# Reshaping a nanobody against TusD

The nanobody covers a patch of TusD, a sulfurtransferase complex subunit from Gammaproteobacteria, where a helix lies beside the edge of a β-sheet near the C-terminus. All structures and outcomes here are computed, and none has been checked by experiment.

Target sequence: MRFALLVTAAPDQEAAFLAWRFADAALAEGHEIVRVFFAGAGVAHGNLLSTPPRDETPLTARWQRLQEEHDIELVVCVAAALRRGVVDDLNARSWELPAANLAVGFLISGLGQLAEAQLEADRLVTFPG

Starting nanobody: QVQLVETGGGLVQAGGSLRLSCAASGNLDGLLFQGWYRQAPGKQRELVAAINADGNTVYADSVQGRFTISRDNAKNAVYLQMNSLTPEDTAVYFCNALLQPDPRYGELTSYWGQGTQVTVSS

Co-folded model of the target and the binder:
């Protein structure tokens, strides 16, 4: 079965960890995760500077591992990302910002990625904050 | 429960224009976006245009500059203005709405219209 995920929970919220667990379990069962769309507070998952207390594994790193091991698109919503200070190199230059902080393996994109995921996935599952 | 009804399809000569309408009834709380998709004979359904709750739009490359999606919130209606039509635009056009009805866990809910035929003759 092909899944797409919508994650609006921030990385420090329980639903964000549940989203990662769902993806990890689905992949272990031989399903596909076509795309994970991070919106709202969830865009913080793509911030390479997201650093929880030292006794916790960063969700950003957990998602990066899944992306490296599987063919998963990790998409950060452009509007929510810019509002919350998550930027790639292109947006940093366009807005004349001093740096980019998008974690490796994530991409910034918009509405089209969610609209296309509707055709590519069998189920769309949401994890709100 | 949401129901979507498309109108405005038909036969048009190449270079012509059509305006599709999609009337929505029911509860649209949690709406993420509305869109138009199309399916030509023997091809898979493809995105044509979408508009989110904030009014941001996206278009397929093949229709950019020729088609315009818009929404009338007062009427709960979404429109697709199609200009400079070519025979390659011939397809059944489907209206779509994607909602998040439960703000907690769950699935997003997708609603589709029955489709309206657009035929562009050369």

Numbering runs sequentially along each chain, without an antibody scheme. At the start, the nanobody's CDR1, CDR2 and framework residues cover the target's helix around Leu111 to Leu119, while CDR3 pairs with the target's strand from Arg123 to Thr126. Each step mutates the best design so far, called the template, and is compared with it. Residues belong to the nanobody unless assigned to the target.

## Step 1: F33Y+G106P

With F33Y+G106P, predicted affinity falls sharply. Phe33 in CDR1 rests on target Leu111, Leu114 and Ala115, and Gly106 in CDR3 makes a backbone hydrogen bond with target Thr126. The variant has no reliable pose. A hydroxyl in a nonpolar patch or a stiffened loop could be responsible.

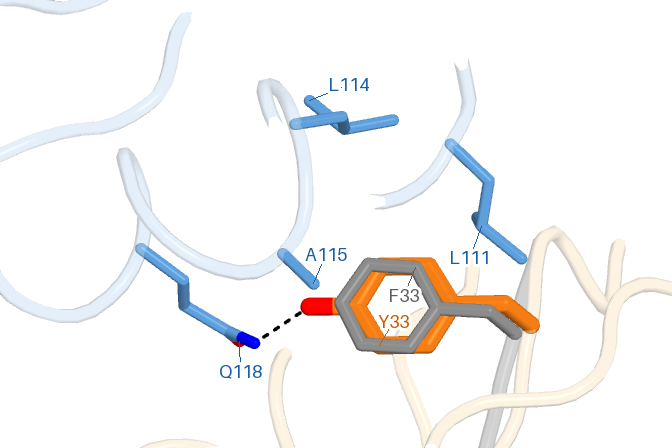
F33Y beside target Leu111, Leu114 and Ala115, with the old side chain gray, the new one orange and target residues blue. Here and below, any dashes link polar atoms that lie close in one sampled model; only those that persist from model to model count as bonds in the text.

## Step 2: F33I

F33I is predicted to strengthen binding and becomes the template. Isoleucine touches the same target Leu111, Leu114 and Ala115, so the contacts alone do not explain the gain. Its compact, branched shape may fit this helix face better than a flat ring.

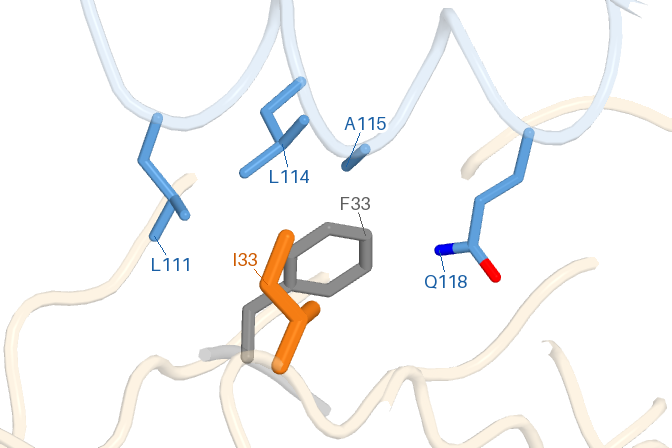
F33I with target Leu111, Leu114 and Ala115.

## Step 3: R104G+G106L

The calculation favors R104G+G106L, and both mutations join the template. In CDR3, Arg104 only grazes target Pro128, and glycine makes no lasting contact. Leu106 keeps the backbone bond to target Thr126, against which Pro101 now packs. The loop may settle better, but neither mutation can be credited separately.

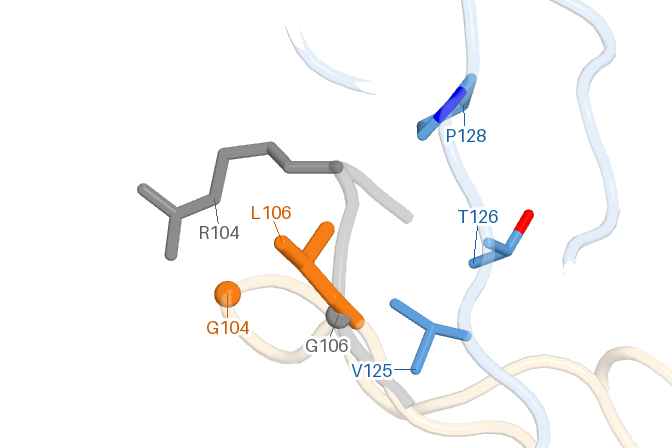
G106L and R104G with target Val125, Thr126 and Pro128.

## Step 4: N56F+N96T+L98V+E107V

N56F+N96T+L98V+E107V is expected to hurt badly, and no dependable pose emerges. Asn56 is peripheral, but Asn96 hydrogen-bonds to target Gln118, Leu98 packs on target Leu114, Gln118 and Leu124, and Glu107 forms a salt bridge with target Arg123. Shortening the first two of these CDR3 residues and removing the charge probably costs several supports together.

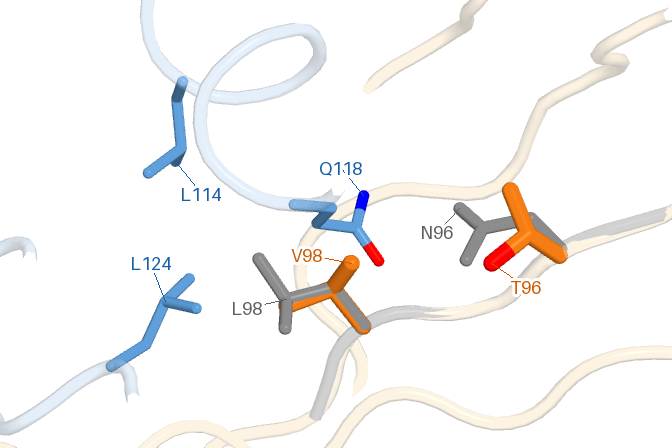
L98V and N96T laid onto the template's pose, with target Leu114, Gln118 and Leu124.

## Step 5: N52Y+A97D

N52Y+A97D is strongly disfavored by the calculation. Tyr52 in CDR2 keeps asparagine's contact with target Leu111 and adds hydrogen bonds to the backbone of target Leu111 and Gly112. However, Asp97 loses alanine's faint contact with target Gln118, and packing by Ile33, Leu98 and Pro101 is reduced. The new bonds apparently cannot pay for the poorer fit.

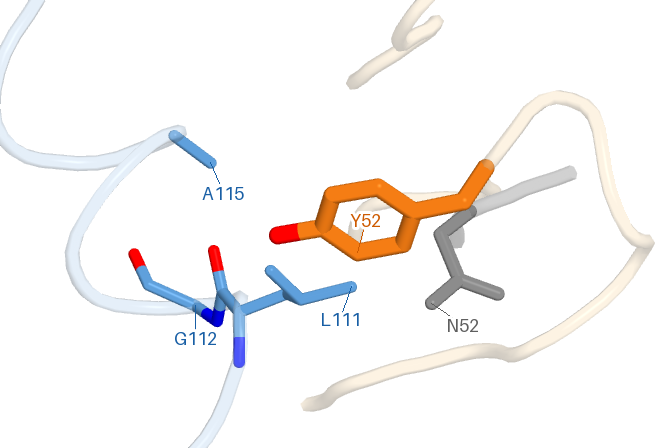
N52Y with target Leu111, Gly112 and Ala115.

## Step 6: N52Y+S110H

Predicted affinity drops steeply with N52Y+S110H, and the pose is uncertain. Tyrosine again adds bulk beside target Leu111, while histidine replaces the small CDR3 hydroxyl that bonds to target Gln118. Either could crowd the interface.

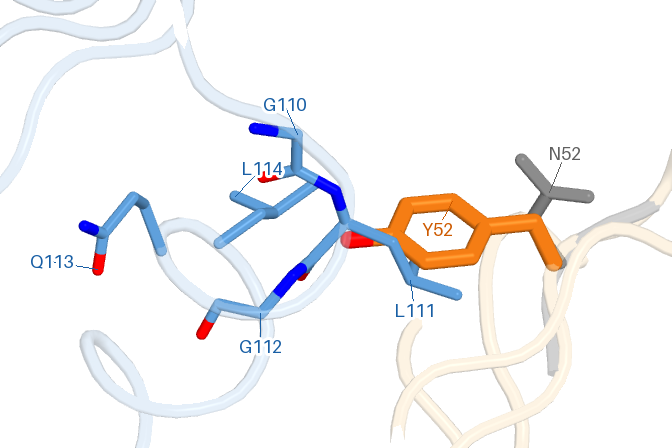
N52Y laid onto the template's pose, with target Leu111, Gly112 and Leu114.

## Step 7: I33K+I51L+N96G+L108Y

I33K+I51L+N96G+L108Y is predicted to be very harmful, leaving no trustworthy pose. Ile51 has little contact to lose, but lysine brings charge to the nonpolar helix face and glycine removes a partner of target Gln118. Tyrosine may also be too large for the site where Leu108 meets target Leu6, Leu124, Val125 and Thr126.

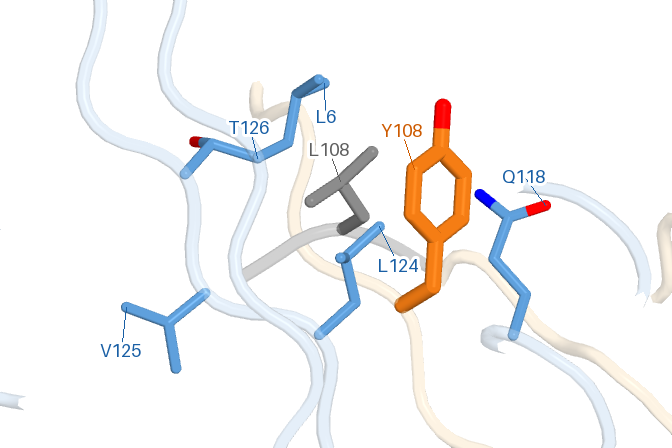
L108Y with target Leu6, Leu124, Val125 and Thr126.

## Step 8: L32P

L32P is predicted to weaken binding. Proline packs on target Leu6, which leucine only brushes, and Tyr37 gains packing on target Ala115, while Pro101 leaves target Thr126. These shifts give no clear explanation, though proline may constrain the CDR1 backbone awkwardly.

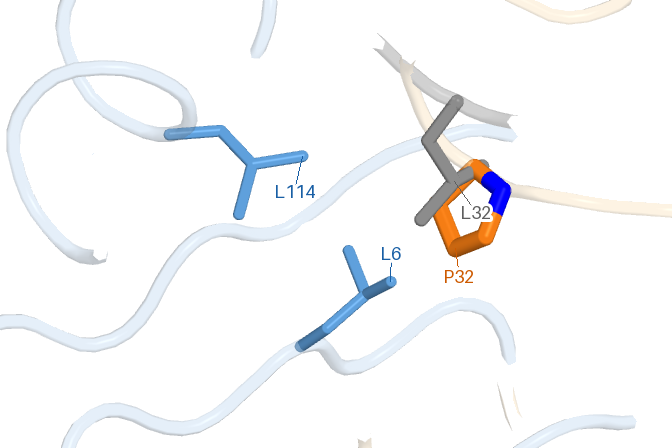
L32P with target Leu6 and Leu114.

## Step 9: I51F+V58F+A97M+L98R

The calculation heavily disfavors I51F+V58F+A97M+L98R and cannot place the variant reliably. Every side chain grows, including Val58, which lies against target Leu111 and Gly112. Arg98 also brings charge to a site lined by target Leu114 and Leu124, so both crowding and charge burial are plausible.

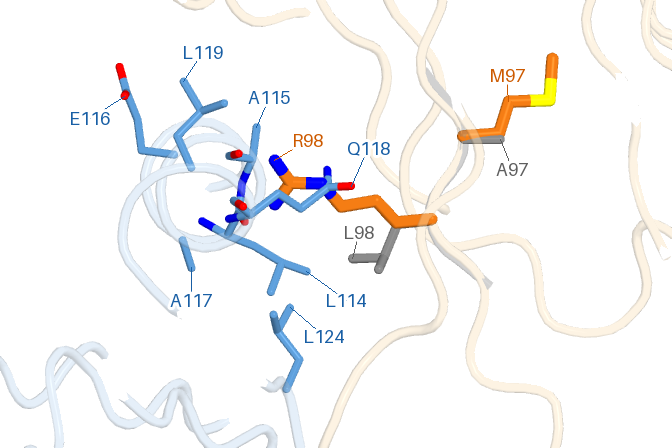
L98R and A97M laid onto the template's pose, with target Leu114, Gln118 and Leu124.

## Step 10: N52H+V58Q+L98F+L106Y

N52H+V58Q+L98F+L106Y is predicted to weaken binding greatly. His52, Phe98 and Tyr106 retain their predecessors' contacts, Gln58 also reaches target Gly110, and Leu47 gains target Gly112. The contacts do not account for the loss, a reminder that touching more residues need not mean fitting better.

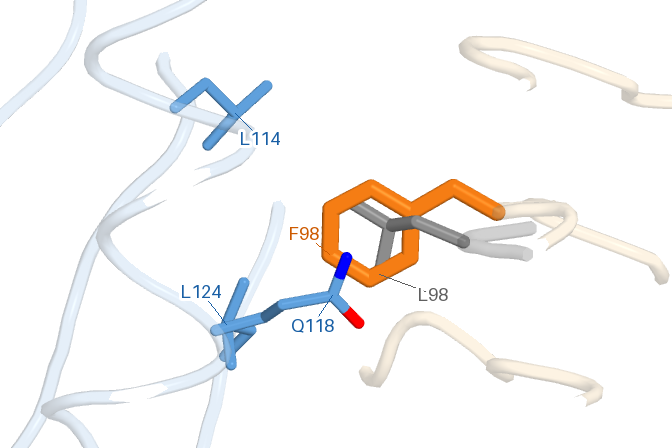
L98F with target Leu114, Gln118 and Leu124.

## Step 11: Q100R

Q100R is predicted to be harmless but no help, so the template stays. Neither glutamine nor arginine holds a stable contact with the target in this version of CDR3, which probably explains the indifference.

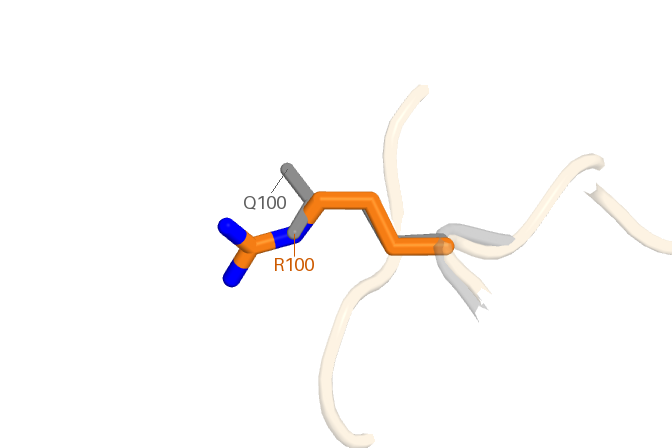
Q100R, with no target residue near enough to be drawn.

## Step 12: I51L+L98H

I51L+L98H is expected to hurt severely, and its pose is unresolved. Ile51 scarcely reaches target Leu111, whereas Leu98 sits between the target's helix and strand. A polar ring there is the likelier problem, although a change within CDR2 cannot be excluded.

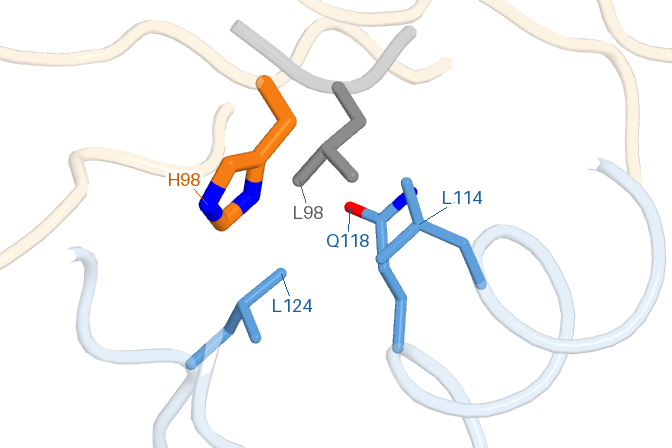
L98H with target Leu114, Gln118 and Leu124.

## Step 13: L98R+L108I

For L98R+L108I, predicted affinity falls a long way, with no credible pose. Both original leucines pack on target Leu124. Arginine adds charge there, and isoleucine's branch near the backbone may alter the fit where residue 108 pairs with the target's strand.

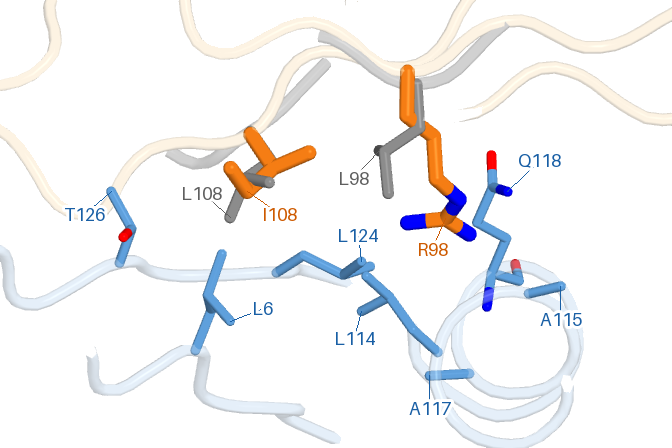
L98R and L108I laid onto the template's pose, with target Leu6, Leu114 and Leu124.

## Step 14: N52R+L106P

N52R+L106P is predicted to do considerable harm. Arg52 still touches target Leu111, and Pro106 keeps the backbone bond to target Thr126, presumably through its carbonyl. Yet Ile33 loses target Ala115 and Pro101 loses target Thr126, suggesting a shift at both helix and strand.

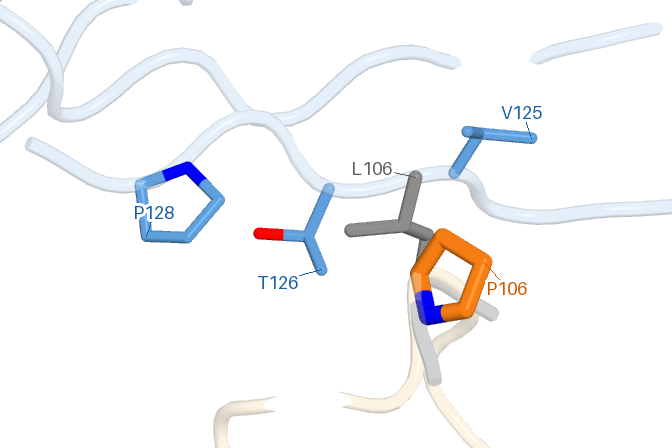
L106P with target Val125, Thr126 and Pro128.

## Step 15: I33V+L98F+E107D+S110R

I33V+L98F+E107D+S110R is strongly disfavored by the calculation and yields no settled pose. Valine offers the helix less surface, and aspartate has less reach toward target Arg123. Phenylalanine and arginine both add bulk around target Gln118. Their separate effects are unknown.

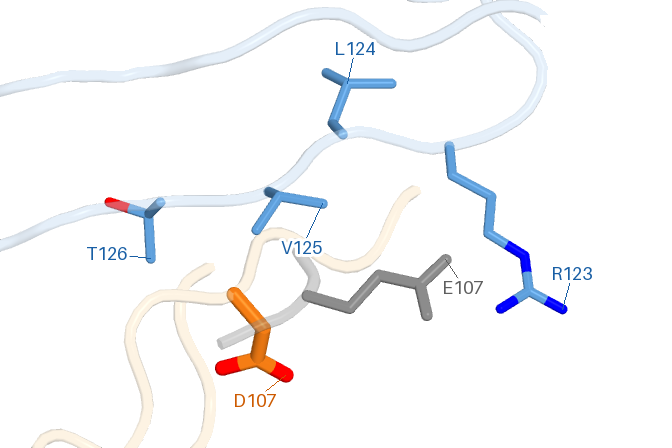
E107D laid onto the template's pose, with target Arg123, Leu124 and Val125.

## Step 16: L32N+L106S

Predicted affinity falls with L32N+L106S. Asn32 only skims target Leu6 and Leu114. Ser106 preserves the backbone bond, but Pro101 no longer packs on target Thr126. Small polar residues may support these loops less well than the leucines do.

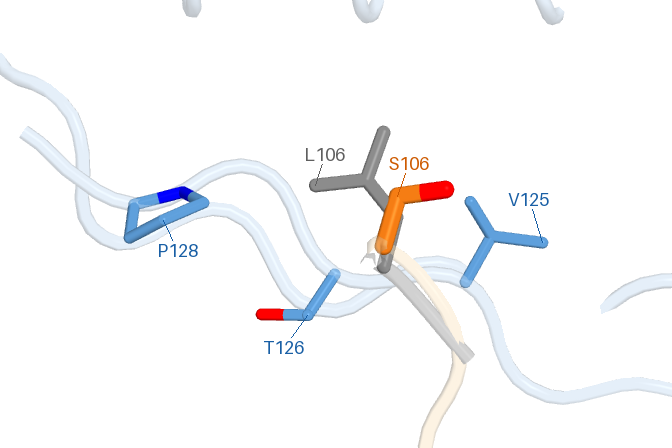
L106S with target Val125, Thr126 and Pro128.

## Step 17: I33L+A50Y+L98V+L106R

I33L+A50Y+L98V+L106R is expected to hurt greatly. Leu33 keeps its contacts, Tyr50 adds hydrogen bonds to the backbone of target Leu111 and Gly112, and Arg106 reaches target Phe127. But Val58 loses the helix, and Val98 leaves target Leu114 and Leu124, only grazing target Gln118. The lost packing probably outweighs the additions.

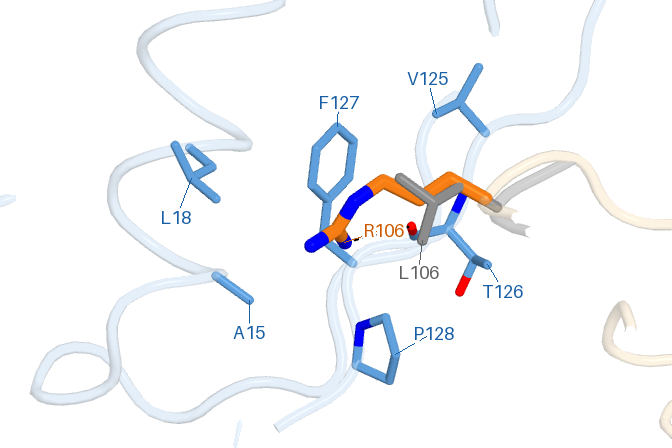
L106R with target Val125, Thr126 and Phe127.

## Step 18: L32I+N52S+Q100R+Y105S

L32I+N52S+Q100R+Y105S is expected to help and becomes the template. Ile32 packs properly on target Leu6, Ser52 stays against target Leu111, and neither tyrosine nor serine at 105 has a lasting contact. Arg100 now lies on target Thr126 and Pro128 as Pro101 withdraws, and Leu106 gains target Val125 and Phe127. Since Q100R alone was neutral in the prediction, any benefit from it seems to depend on the accompanying mutations.

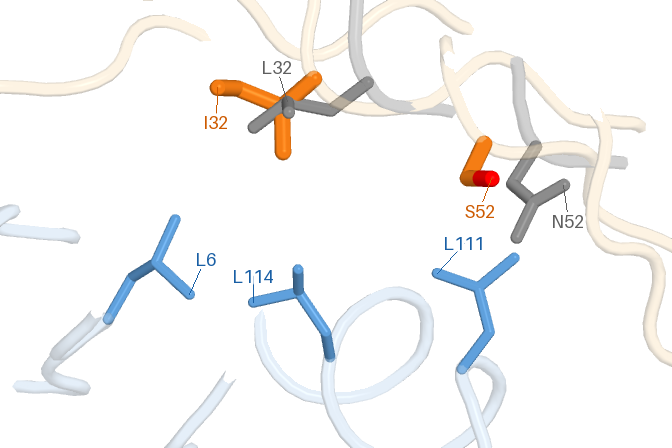
N52S and L32I with target Leu6, Leu111 and Leu114.

## The resulting design

The best design carries L32I+F33I+N52S+Q100R+R104G+Y105S+G106L. It is predicted to bind far better than the start, with a confidently modelled interface.

Final nanobody: QVQLVETGGGLVQAGGSLRLSCAASGNLDGLIIQGWYRQAPGKQRELVAAISADGNTVYADSVQGRFTISRDNAKNAVYLQMNSLTPEDTAVYFCNALLRPDPGSLELTSYWGQGTQVTVSS

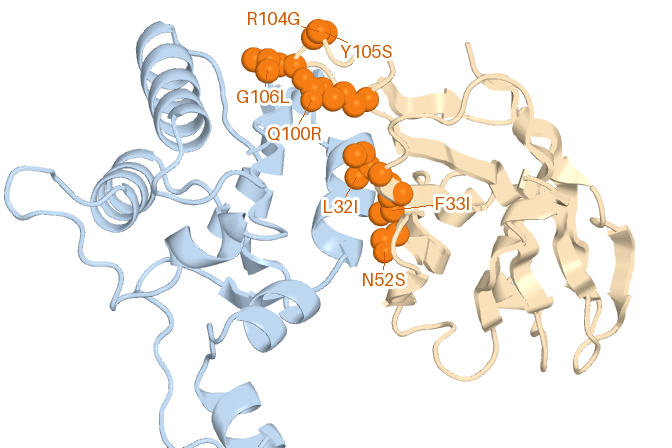
The final complex, with the target pale blue, the nanobody pale orange and the side chains that differ from the start as orange spheres.

## What this target wants

On the target's helix, the predictions favor compact side chains: Ile33 against target Leu111 and Ala115, with Ser52 and Val58 alongside. Framework residues Tyr37, Arg45, Leu47 and Trp112 complete the cover. Target Gln118 takes hydrogen bonds from Tyr37, Asn96 and Ser110.

Toward the sheet, the favored design keeps Leu98 and Leu108 on target Leu124, places Ile32 on target Leu6, and retains Glu107 opposite target Arg123. The backbones of residues 106 and 108 pair with the target's strand, while Leu106 and Arg100 pack near its end.

The predictions argue against proline at 32, bulky residues at 50, 52 or 58, and replacing Leu98 or the partners of target Gln118. Only the proline was tested alone, so the other warnings are inferences from combinations. Overall, they favor preserving close packing over adding hydrogen bonds at its expense.